# Side-chain swaps in an antibody Fv against YjjP

The target was the inner membrane protein YjjP from Gammaproteobacteria, possibly just one domain of it: MMMEQAYQRGVTRACVQTALLLLQHGAESTVVVQMAQRLGIALGVESVECALTANAVVITTLSNQHCITTVRKIPIKASICKW

The starting antibody Fv, numbered sequentially along each chain, was: VH: EVQLVESGGGLVQPGGSLRLSCAASEFTSGGLAQSWVRQAPGKGLEWVSVIIFDEEIDYADSVKGRFTISRDSSKNTLYLQMNSLRAEDTAVYYCARFGHFAALAYWGQGTLVTVSS VL: DIQMTQPPSPLFASVGDRVTITCRASQSISNSLAWYQQKPGKAPKLLIYKASNLLSGVPSRFSGSGSETEFTLTISSLQPDDFATYYCQQYSETTITFGQGTKVEIK

Here is the predicted structure of the unmutated complex.
Amino acid sequence: MMMEQAYQRGVTRACVQTALLLLQHGAESTVVVQMAQRLGIALGVESVECALTANAVVITTLSNQHCITTVRKIPIKASICKW
Amino acid sequence: EVQLVESGGGLVQPGGSLRLSCAASEFTSGGLAQSWVRQAPGKGLEWVSVIIFDEEIDYADSVKGRFTISRDSSKNTLYLQMNSLRAEDTAVYYCARFGHFAALAYWGQGTLVTVSS
Amino acid sequence: DIQMTQPPSPLFASVGDRVTITCRASQSISNSLAWYQQKPGKAPKLLIYKASNLLSGVPSRFSGSGSETEFTLTISSLQPDDFATYYCQQYSETTITFGQGTKVEIK
């Protein structure tokens, strides 16, 4: 497996997981987006795009002309069903 | 800034098992990619295994099927389960972490594993 | 797996010499190549990453060059602290492999 792609995939998943954790703890969407972007840049990708919808987090990382996108459903719990 | 400390080495008979641990003092940007590297007495460095996000795991052919790499992110600890040990597995085992630029920037002090009758 | 080959060891040199250590990959690894220094009884120390990027704190007499399959580490003027074993390592694939090492010894 190509090391760069494996690492970038890992970074993308870490960004999504961080976004989900922040949402679970009630962080504002602006903070969630900023933190996900800062994490990806700190881990070495060139850019991070983060979109939050009512039902999902969509994160795309760009590195060396290669994009990786991860989509995860936002878990439906009583504590997060109000937004 | 990051300190890696290996433990779990010792003397074991052929066919035995050991579990190595590597504790890290703090999380780093490279903590998502980690490796075990070994060095037999008087010999060069030999890559053993790599783990990225608990999903991307690879092993050297010489240990495949006998060794298992894993980590516990809650304890910031890397493990190497070594089964069916052989004399040629005798080495100092280093844990190492990838730095921001994807080279092994952080190394522990090593733990000695001796496989002998 | 990608095989990394370094020339025969040891390499004998005197303080002040220009020392060049080569490393060849069995297939292209672009610039995903690192150089490490190791002294007896100690863990390896990263010197150079991405073939040519000097890690902060490493003396400027060290330099790296090359790409694809052929790489060199150069010490422009050998110092007493530089007698050690030098390893190249590829990280192009998840099967990250090392060269066998080149020991630089006093002539």

Every structure here, and every gain, loss or tie in binding, was computed rather than measured.

Mutant 1. The swap was heavy-chain Glu56Met, and the predicted hold on the target was neither tighter nor looser. In CDR-H2, glutamate had formed a salt bridge with target Arg9 and touched Met1 and Ala6. Methionine lay against target Met3 and Ala6 instead, while two light-chain backbone hydrogen bonds disappeared. New packing may have offset these losses, and the baseline stayed.

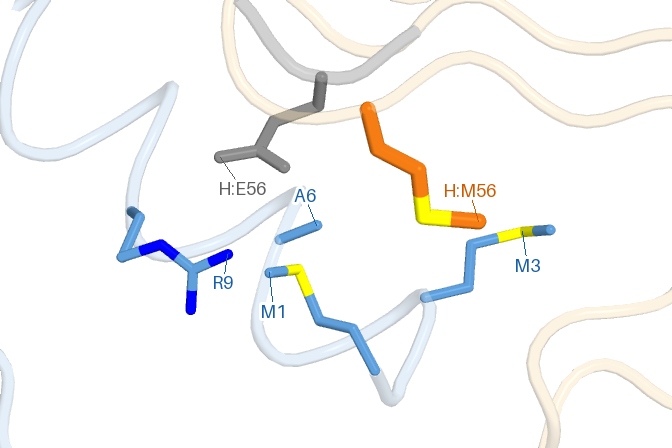
Heavy-chain Glu56Met is shown with the old side chain in gray, the new one in orange, and target Met1, Met3, Ala6 and Arg9 in blue. Only one of the repeated predictions is pictured each time, with dashes for its possible hydrogen bonds; a bond that most other predictions lack is treated as absent in the text.

Mutant 2. Heavy-chain Gly30Asn/Leu32Gln/Phe53Pro weakened predicted binding and gave no reliable pose. Heavy-chain Leu32 had rested on target Leu43, and Phe53 on target Gly10 and Val11, while Gly30 had no steady contact. Polar glutamine and small, rigid proline plausibly suited this nonpolar surface poorly, though the swaps could not be judged separately.

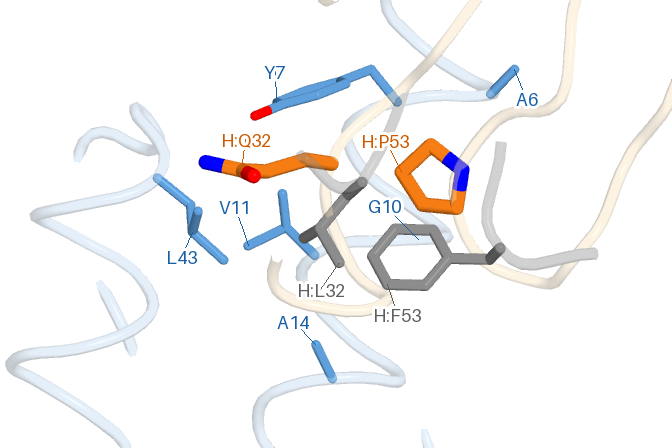
Heavy-chain Phe53Pro/Leu32Gln is overlaid on the earlier pose, near target Gly10, Val11 and Leu43.

Mutant 3. Heavy-chain Phe53Leu/Glu55Leu with light-chain Ser92Gly probably left the Fv binding less tightly, according to the model. The original residues had supplied, respectively, packing on target Gly10 and Val11, a salt bridge to Arg13 and a backbone hydrogen bond to Met3. Without a dependable pose, the cause remained unclear.

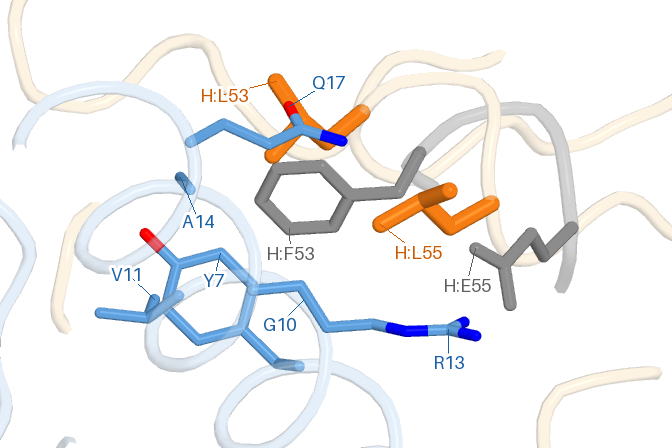
Heavy-chain Phe53Leu/Glu55Leu is shown beside target Gly10, Val11 and Arg13.

Mutant 4. With heavy-chain Glu56Leu, predicted affinity held. Like methionine, leucine gave up the salt bridge to target Arg9 and packed against Met3 and Ala6. Neighboring heavy-chain Glu55 took over that bridge, which may explain why the charge was dispensable. The starting design remained the baseline.

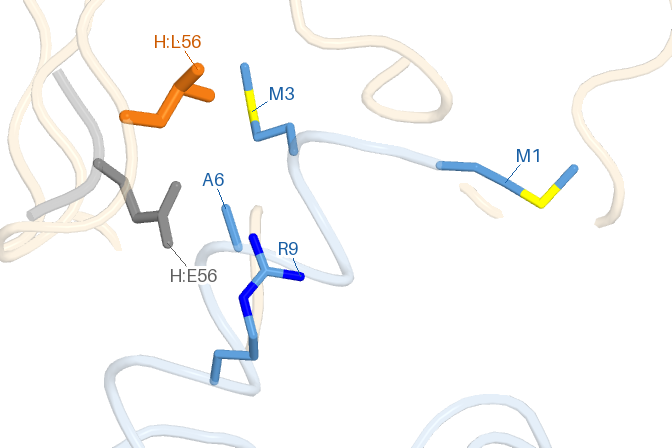
Heavy-chain Glu56Leu is shown among target Met1, Met3, Ala6 and Arg9.

Mutant 5. The swaps were heavy-chain Ser29Asn/Ile52Arg, and the predicted hold was looser, with no trustworthy pose. Serine had only grazed target Leu43, but isoleucine had sat against target Met3 and Ala6. A long, charged arginine seemed a poor match for that greasy patch, although it was not tested alone.

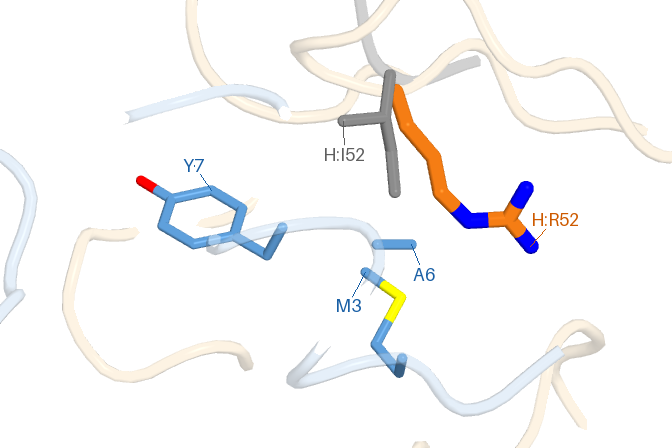
Heavy-chain Ile52Arg is overlaid on the earlier pose, beside target Met3, Ala6 and Tyr7.

Mutant 6. Heavy-chain Gly30Leu/Phe53Leu/Glu55Phe had essentially no effect on predicted binding. The pose shifted: heavy-chain Leu30 brushed target Leu43, Leu53 added target Tyr7 to the old contacts, and Phe55 lay along target Arg13, Ala14 and Gln17. Heavy-chain Glu56 inherited the salt bridge to Arg13, again suggesting that this loop's acids could cover for each other. The baseline stood.

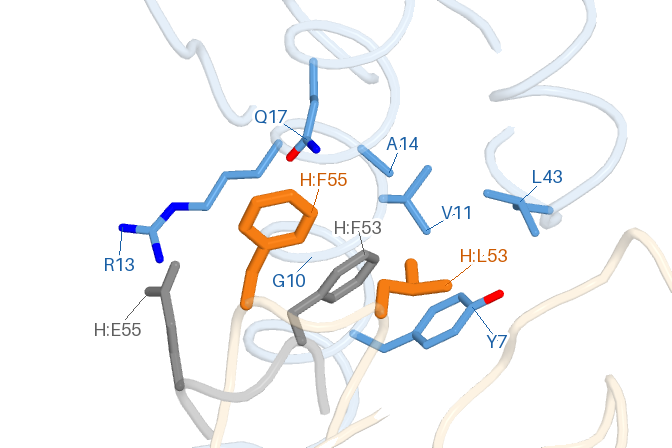
Heavy-chain Phe53Leu/Glu55Phe is shown against target Tyr7, Gly10, Val11, Arg13, Ala14 and Gln17.

Mutant 7. Heavy-chain Phe53Ile with light-chain Ser32Thr/Ser92Ala probably left the modelled binding just as tight, and was not adopted. Isoleucine kept target Gly10 but lost Val11, and threonine, like serine, hardly reached target Glu4. Alanine preserved the hydrogen bond to target Met3, which runs between backbones and needs no serine hydroxyl.

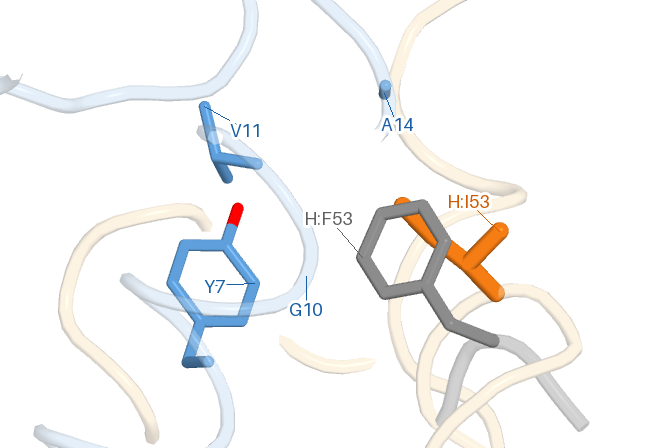
Heavy-chain Phe53Ile is shown near target Tyr7, Gly10, Val11 and Ala14.

Mutant 8. As a result of heavy-chain Ile52Lys/Phe53Pro, predicted affinity decreased, and no convincing pose emerged. The swaps replaced the hydrophobic side chains that had covered target Met3, Ala6, Gly10 and Val11. Echoing mutants 2 and 5, this suggested that positive charge at heavy-chain 52, proline at 53, or both were unwelcome.

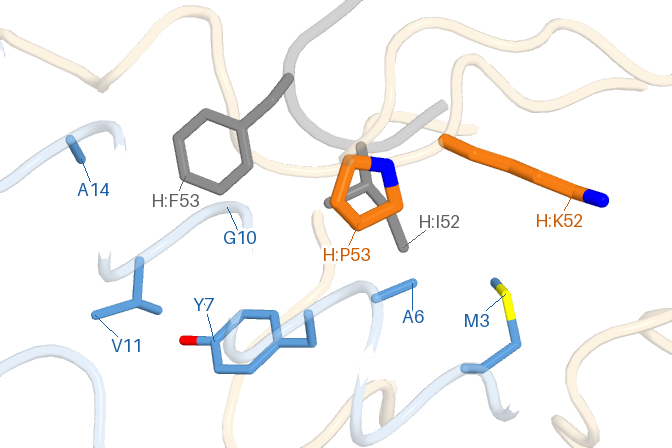
Heavy-chain Phe53Pro/Ile52Lys is shown with target Met3, Ala6, Gly10 and Val11.

Mutant 9. The swaps were heavy-chain Glu56Leu and light-chain Ile96Leu, and the predicted hold was much tighter. Heavy-chain Leu56 packed against target Ala6 and Arg9 without the old salt bridge, and light-chain Leu96 in CDR-L3 made a faint new contact with target Met3. Heavy-chain Leu32 also reached target Val11, and Phe53 reached target Arg13 and Gln17. Since Glu56Leu alone had been neutral, the light-chain swap or the pairing apparently mattered, perhaps by reseating the target's helix. This became the baseline.

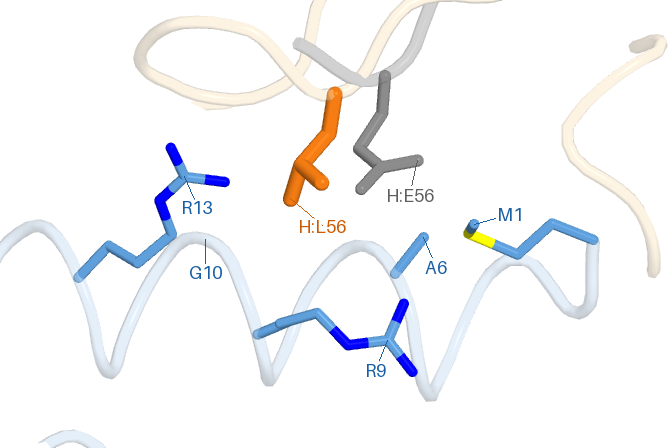
Heavy-chain Glu56Leu is shown beside target Ala6, Arg9 and Arg13.

Mutant 10. Light-chain Thr94Met greatly weakened predicted binding and left the pose uncertain. Threonine had nestled against target Met1 and Met3 while its backbone hydrogen-bonded to Met1. Its short, branched side chain may have held the backbone in position, whereas the longer methionine may have crowded the target's N-terminus.

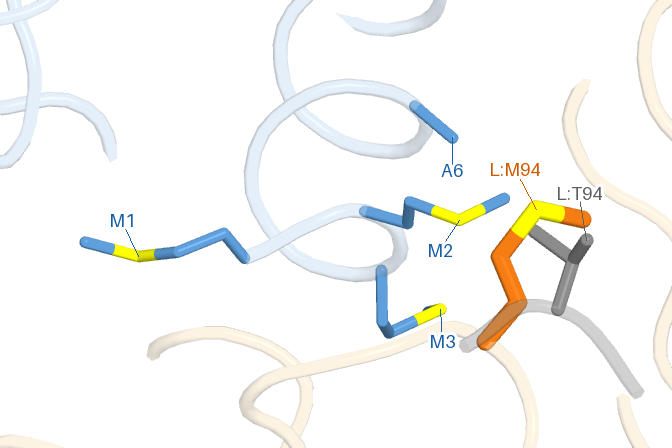
Light-chain Thr94Met is shown with target Met1, Met2, Met3 and Ala6.

Mutant 11. Heavy-chain Gly99Leu probably left the Fv binding more tightly, by the model's estimate, and became the baseline. Neither residue touched the target steadily, so contacts did not explain the gain. Replacing a flexible glycine may have steadied CDR-H3.

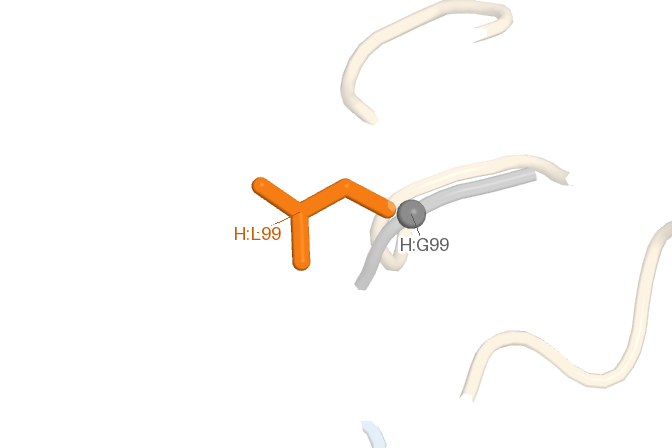
Heavy-chain Gly99Leu is shown with no target residue close enough to draw.

Mutant 12. With heavy-chain Ala33Val, predicted affinity decreased. Alanine in CDR-H1 had packed against target Tyr7, and valine reached Met3 as well. Around it, however, heavy-chain Leu32 lost target Val11, Ile52 lost target Tyr7, and Phe53 traded target Arg13 for Tyr7 and Val11. The extra bulk seemed to disturb an already close fit.

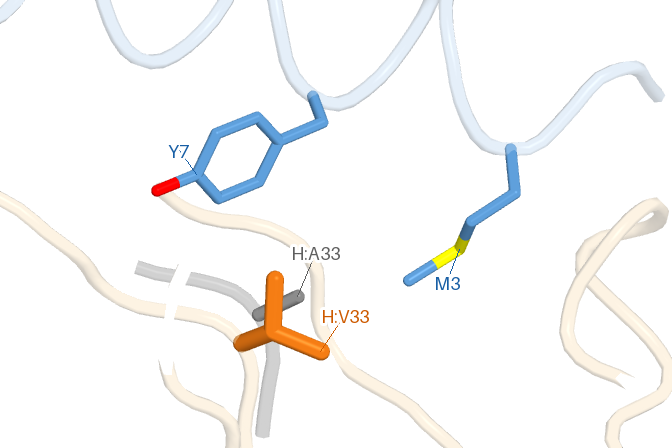
Heavy-chain Ala33Val is shown against target Met3 and Tyr7.

Mutant 13. The swaps were heavy-chain Glu55Tyr/His100Asp, and the predicted hold was much looser. Tyrosine gave up the salt bridge to target Arg13 for helix packing and a hydrogen bond to the Ala6 backbone. Histidine had hydrogen-bonded to the backbone of target Ala42 and packed on Leu43 and Gly44, all of which aspartate only skimmed. An aromatic at heavy-chain 55 had been tolerated in mutant 6, but with Glu56 available as a substitute, so either swap could have contributed here.

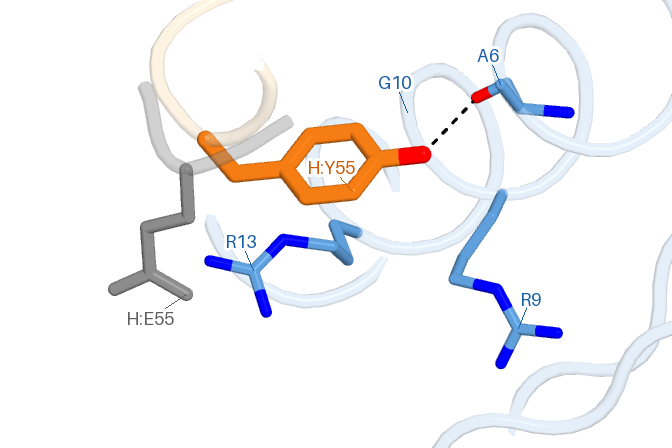
Heavy-chain Glu55Tyr is shown beside target Ala6, Arg9, Gly10 and Arg13.

Mutant 14. Light-chain Ser92Asp had no appreciable effect on predicted binding and was not kept. Aspartate retained the backbone hydrogen bond to target Met3 and added contact with Met2. A charged group presumably gained little from lying against methionine.

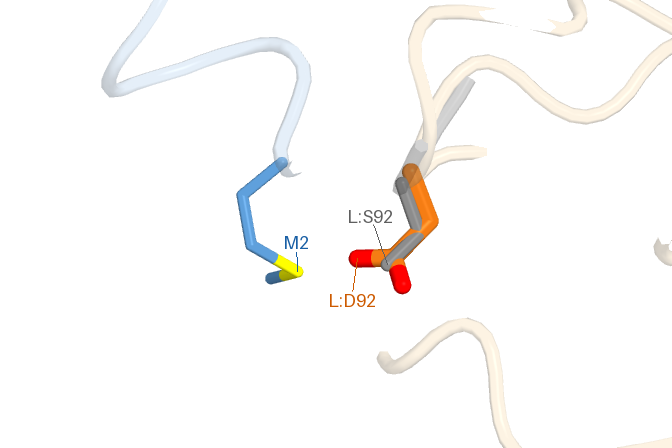
Light-chain Ser92Asp is shown next to target Met2.

Mutant 15. Heavy-chain His100Gly/Phe101Leu probably left the modelled complex less tightly bound. Glycine lost the hydrogen bond to target Ala42 and made only glancing contacts. Leucine kept phenylalanine's contacts with target Glu4 and Tyr7 and gained Met3, but lost Gly44. Together, the smaller side chains appeared to leave this part of the target poorly covered by CDR-H3.

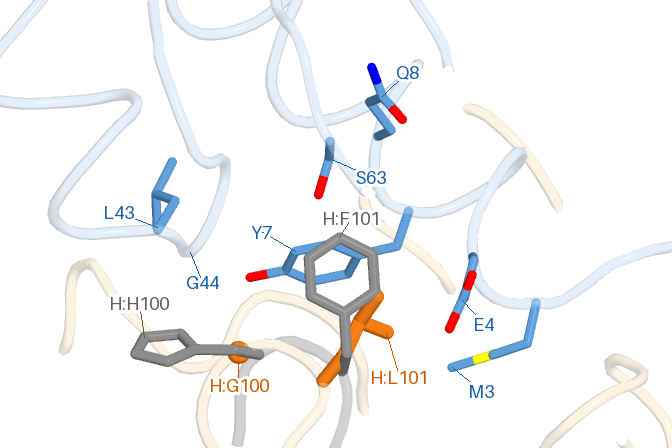
Heavy-chain Phe101Leu/His100Gly is shown among target Met3, Glu4, Tyr7, Leu43 and Gly44.

Mutant 16. As a result of heavy-chain Phe98Val with light-chain Lys50Val, predicted affinity fell sharply. Heavy-chain Val98 still touched target Met3, though with a smaller side chain, while light-chain Val50 in CDR-L2 lost lysine's salt bridge to target Glu4. The missing charge pair was the more visible loss, but neither swap was isolated.

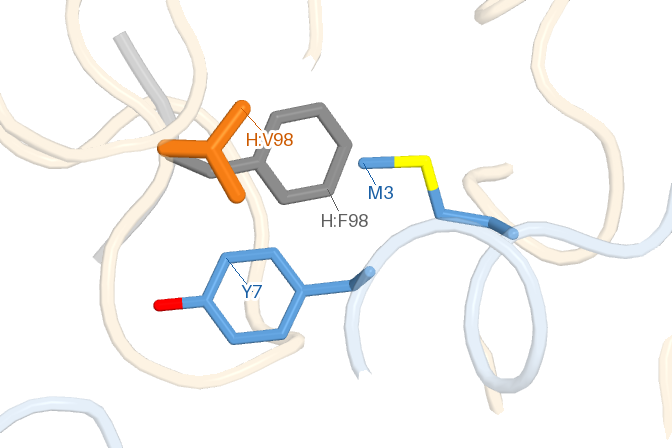
Heavy-chain Phe98Val is shown with target Met3 and Tyr7.

Mutant 17. The swaps were heavy-chain Leu32Ile and light-chain Ser32Tyr/Ser92Tyr, and the predicted hold was tighter. Isoleucine kept target Val11 and Leu43 and added Tyr7 and Gly10. In CDR-L1, light-chain Tyr32 packed against and hydrogen-bonded to target Glu4, which serine had scarcely reached. Light-chain Tyr92 kept the backbone bond to target Met3 and lay against Met2, plausibly a better partner for a ring than for aspartate. The three shared the credit and were carried forward.

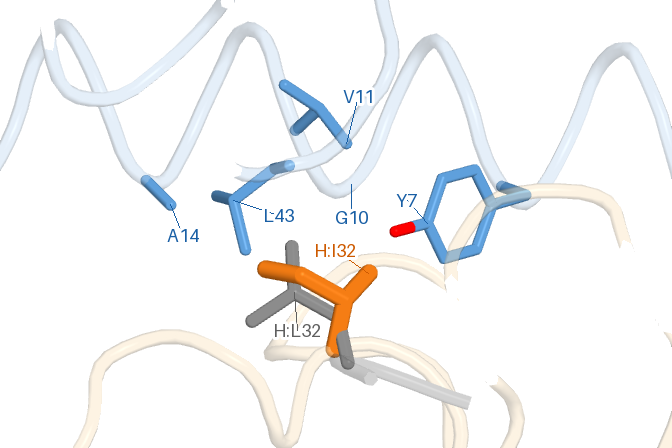
Heavy-chain Leu32Ile is shown against target Tyr7, Gly10, Val11 and Leu43.

Mutant 17 was the best design overall, with a confidently modelled interface and much stronger predicted binding than the start. It carried heavy-chain Leu32Ile/Glu56Leu/Gly99Leu and light-chain Ser32Tyr/Ser92Tyr/Ile96Leu.

Its sequence was: VH: EVQLVESGGGLVQPGGSLRLSCAASEFTSGGIAQSWVRQAPGKGLEWVSVIIFDELIDYADSVKGRFTISRDSSKNTLYLQMNSLRAEDTAVYYCARFLHFAALAYWGQGTLVTVSS VL: DIQMTQPPSPLFASVGDRVTITCRASQSISNYLAWYQQKPGKAPKLLIYKASNLLSGVPSRFSGSGSETEFTLTISSLQPDDFATYYCQQYYETTLTFGQGTKVEIK

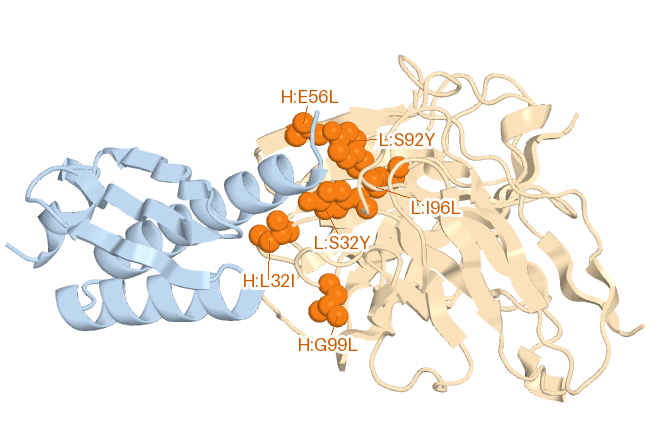
The final complex is shown with the target in pale blue, the binder in pale orange, and side chains that differ from the start as orange spheres.

Against this target, the predictions favored hydrophobic cover along the N-terminal helix, from Met3 to Ala14. Heavy-chain Ile32, Ile52, Phe53 and Phe98 supplied it, with a small alanine at 33. Leucines at heavy-chain 56 and light-chain 96 helped as a pair, and one at heavy-chain 99 helped without steady contact. Heavy-chain His100 and Phe101 covered the target around Ala42 to Val45, combining a hydrogen bond with broad ring packing.

The target's charges were best met by acidic heavy-chain Asp54 and Glu55 opposite Arg9 and Arg13, and by light-chain Lys50 and Tyr32 at Glu4. Light-chain 92 and 94 held the target's first residues through backbone hydrogen bonds, with 92 accepting varied side chains and 94 preferring threonine to methionine.

The predictions argued against methionine at light-chain 94 and valine at heavy-chain 33. Less certainly, because these swaps came in combinations, they also disfavored glutamine at heavy-chain 32, positive charge at 52, proline at 53, smaller side chains at 98, 100 and 101, and the loss of light-chain Lys50.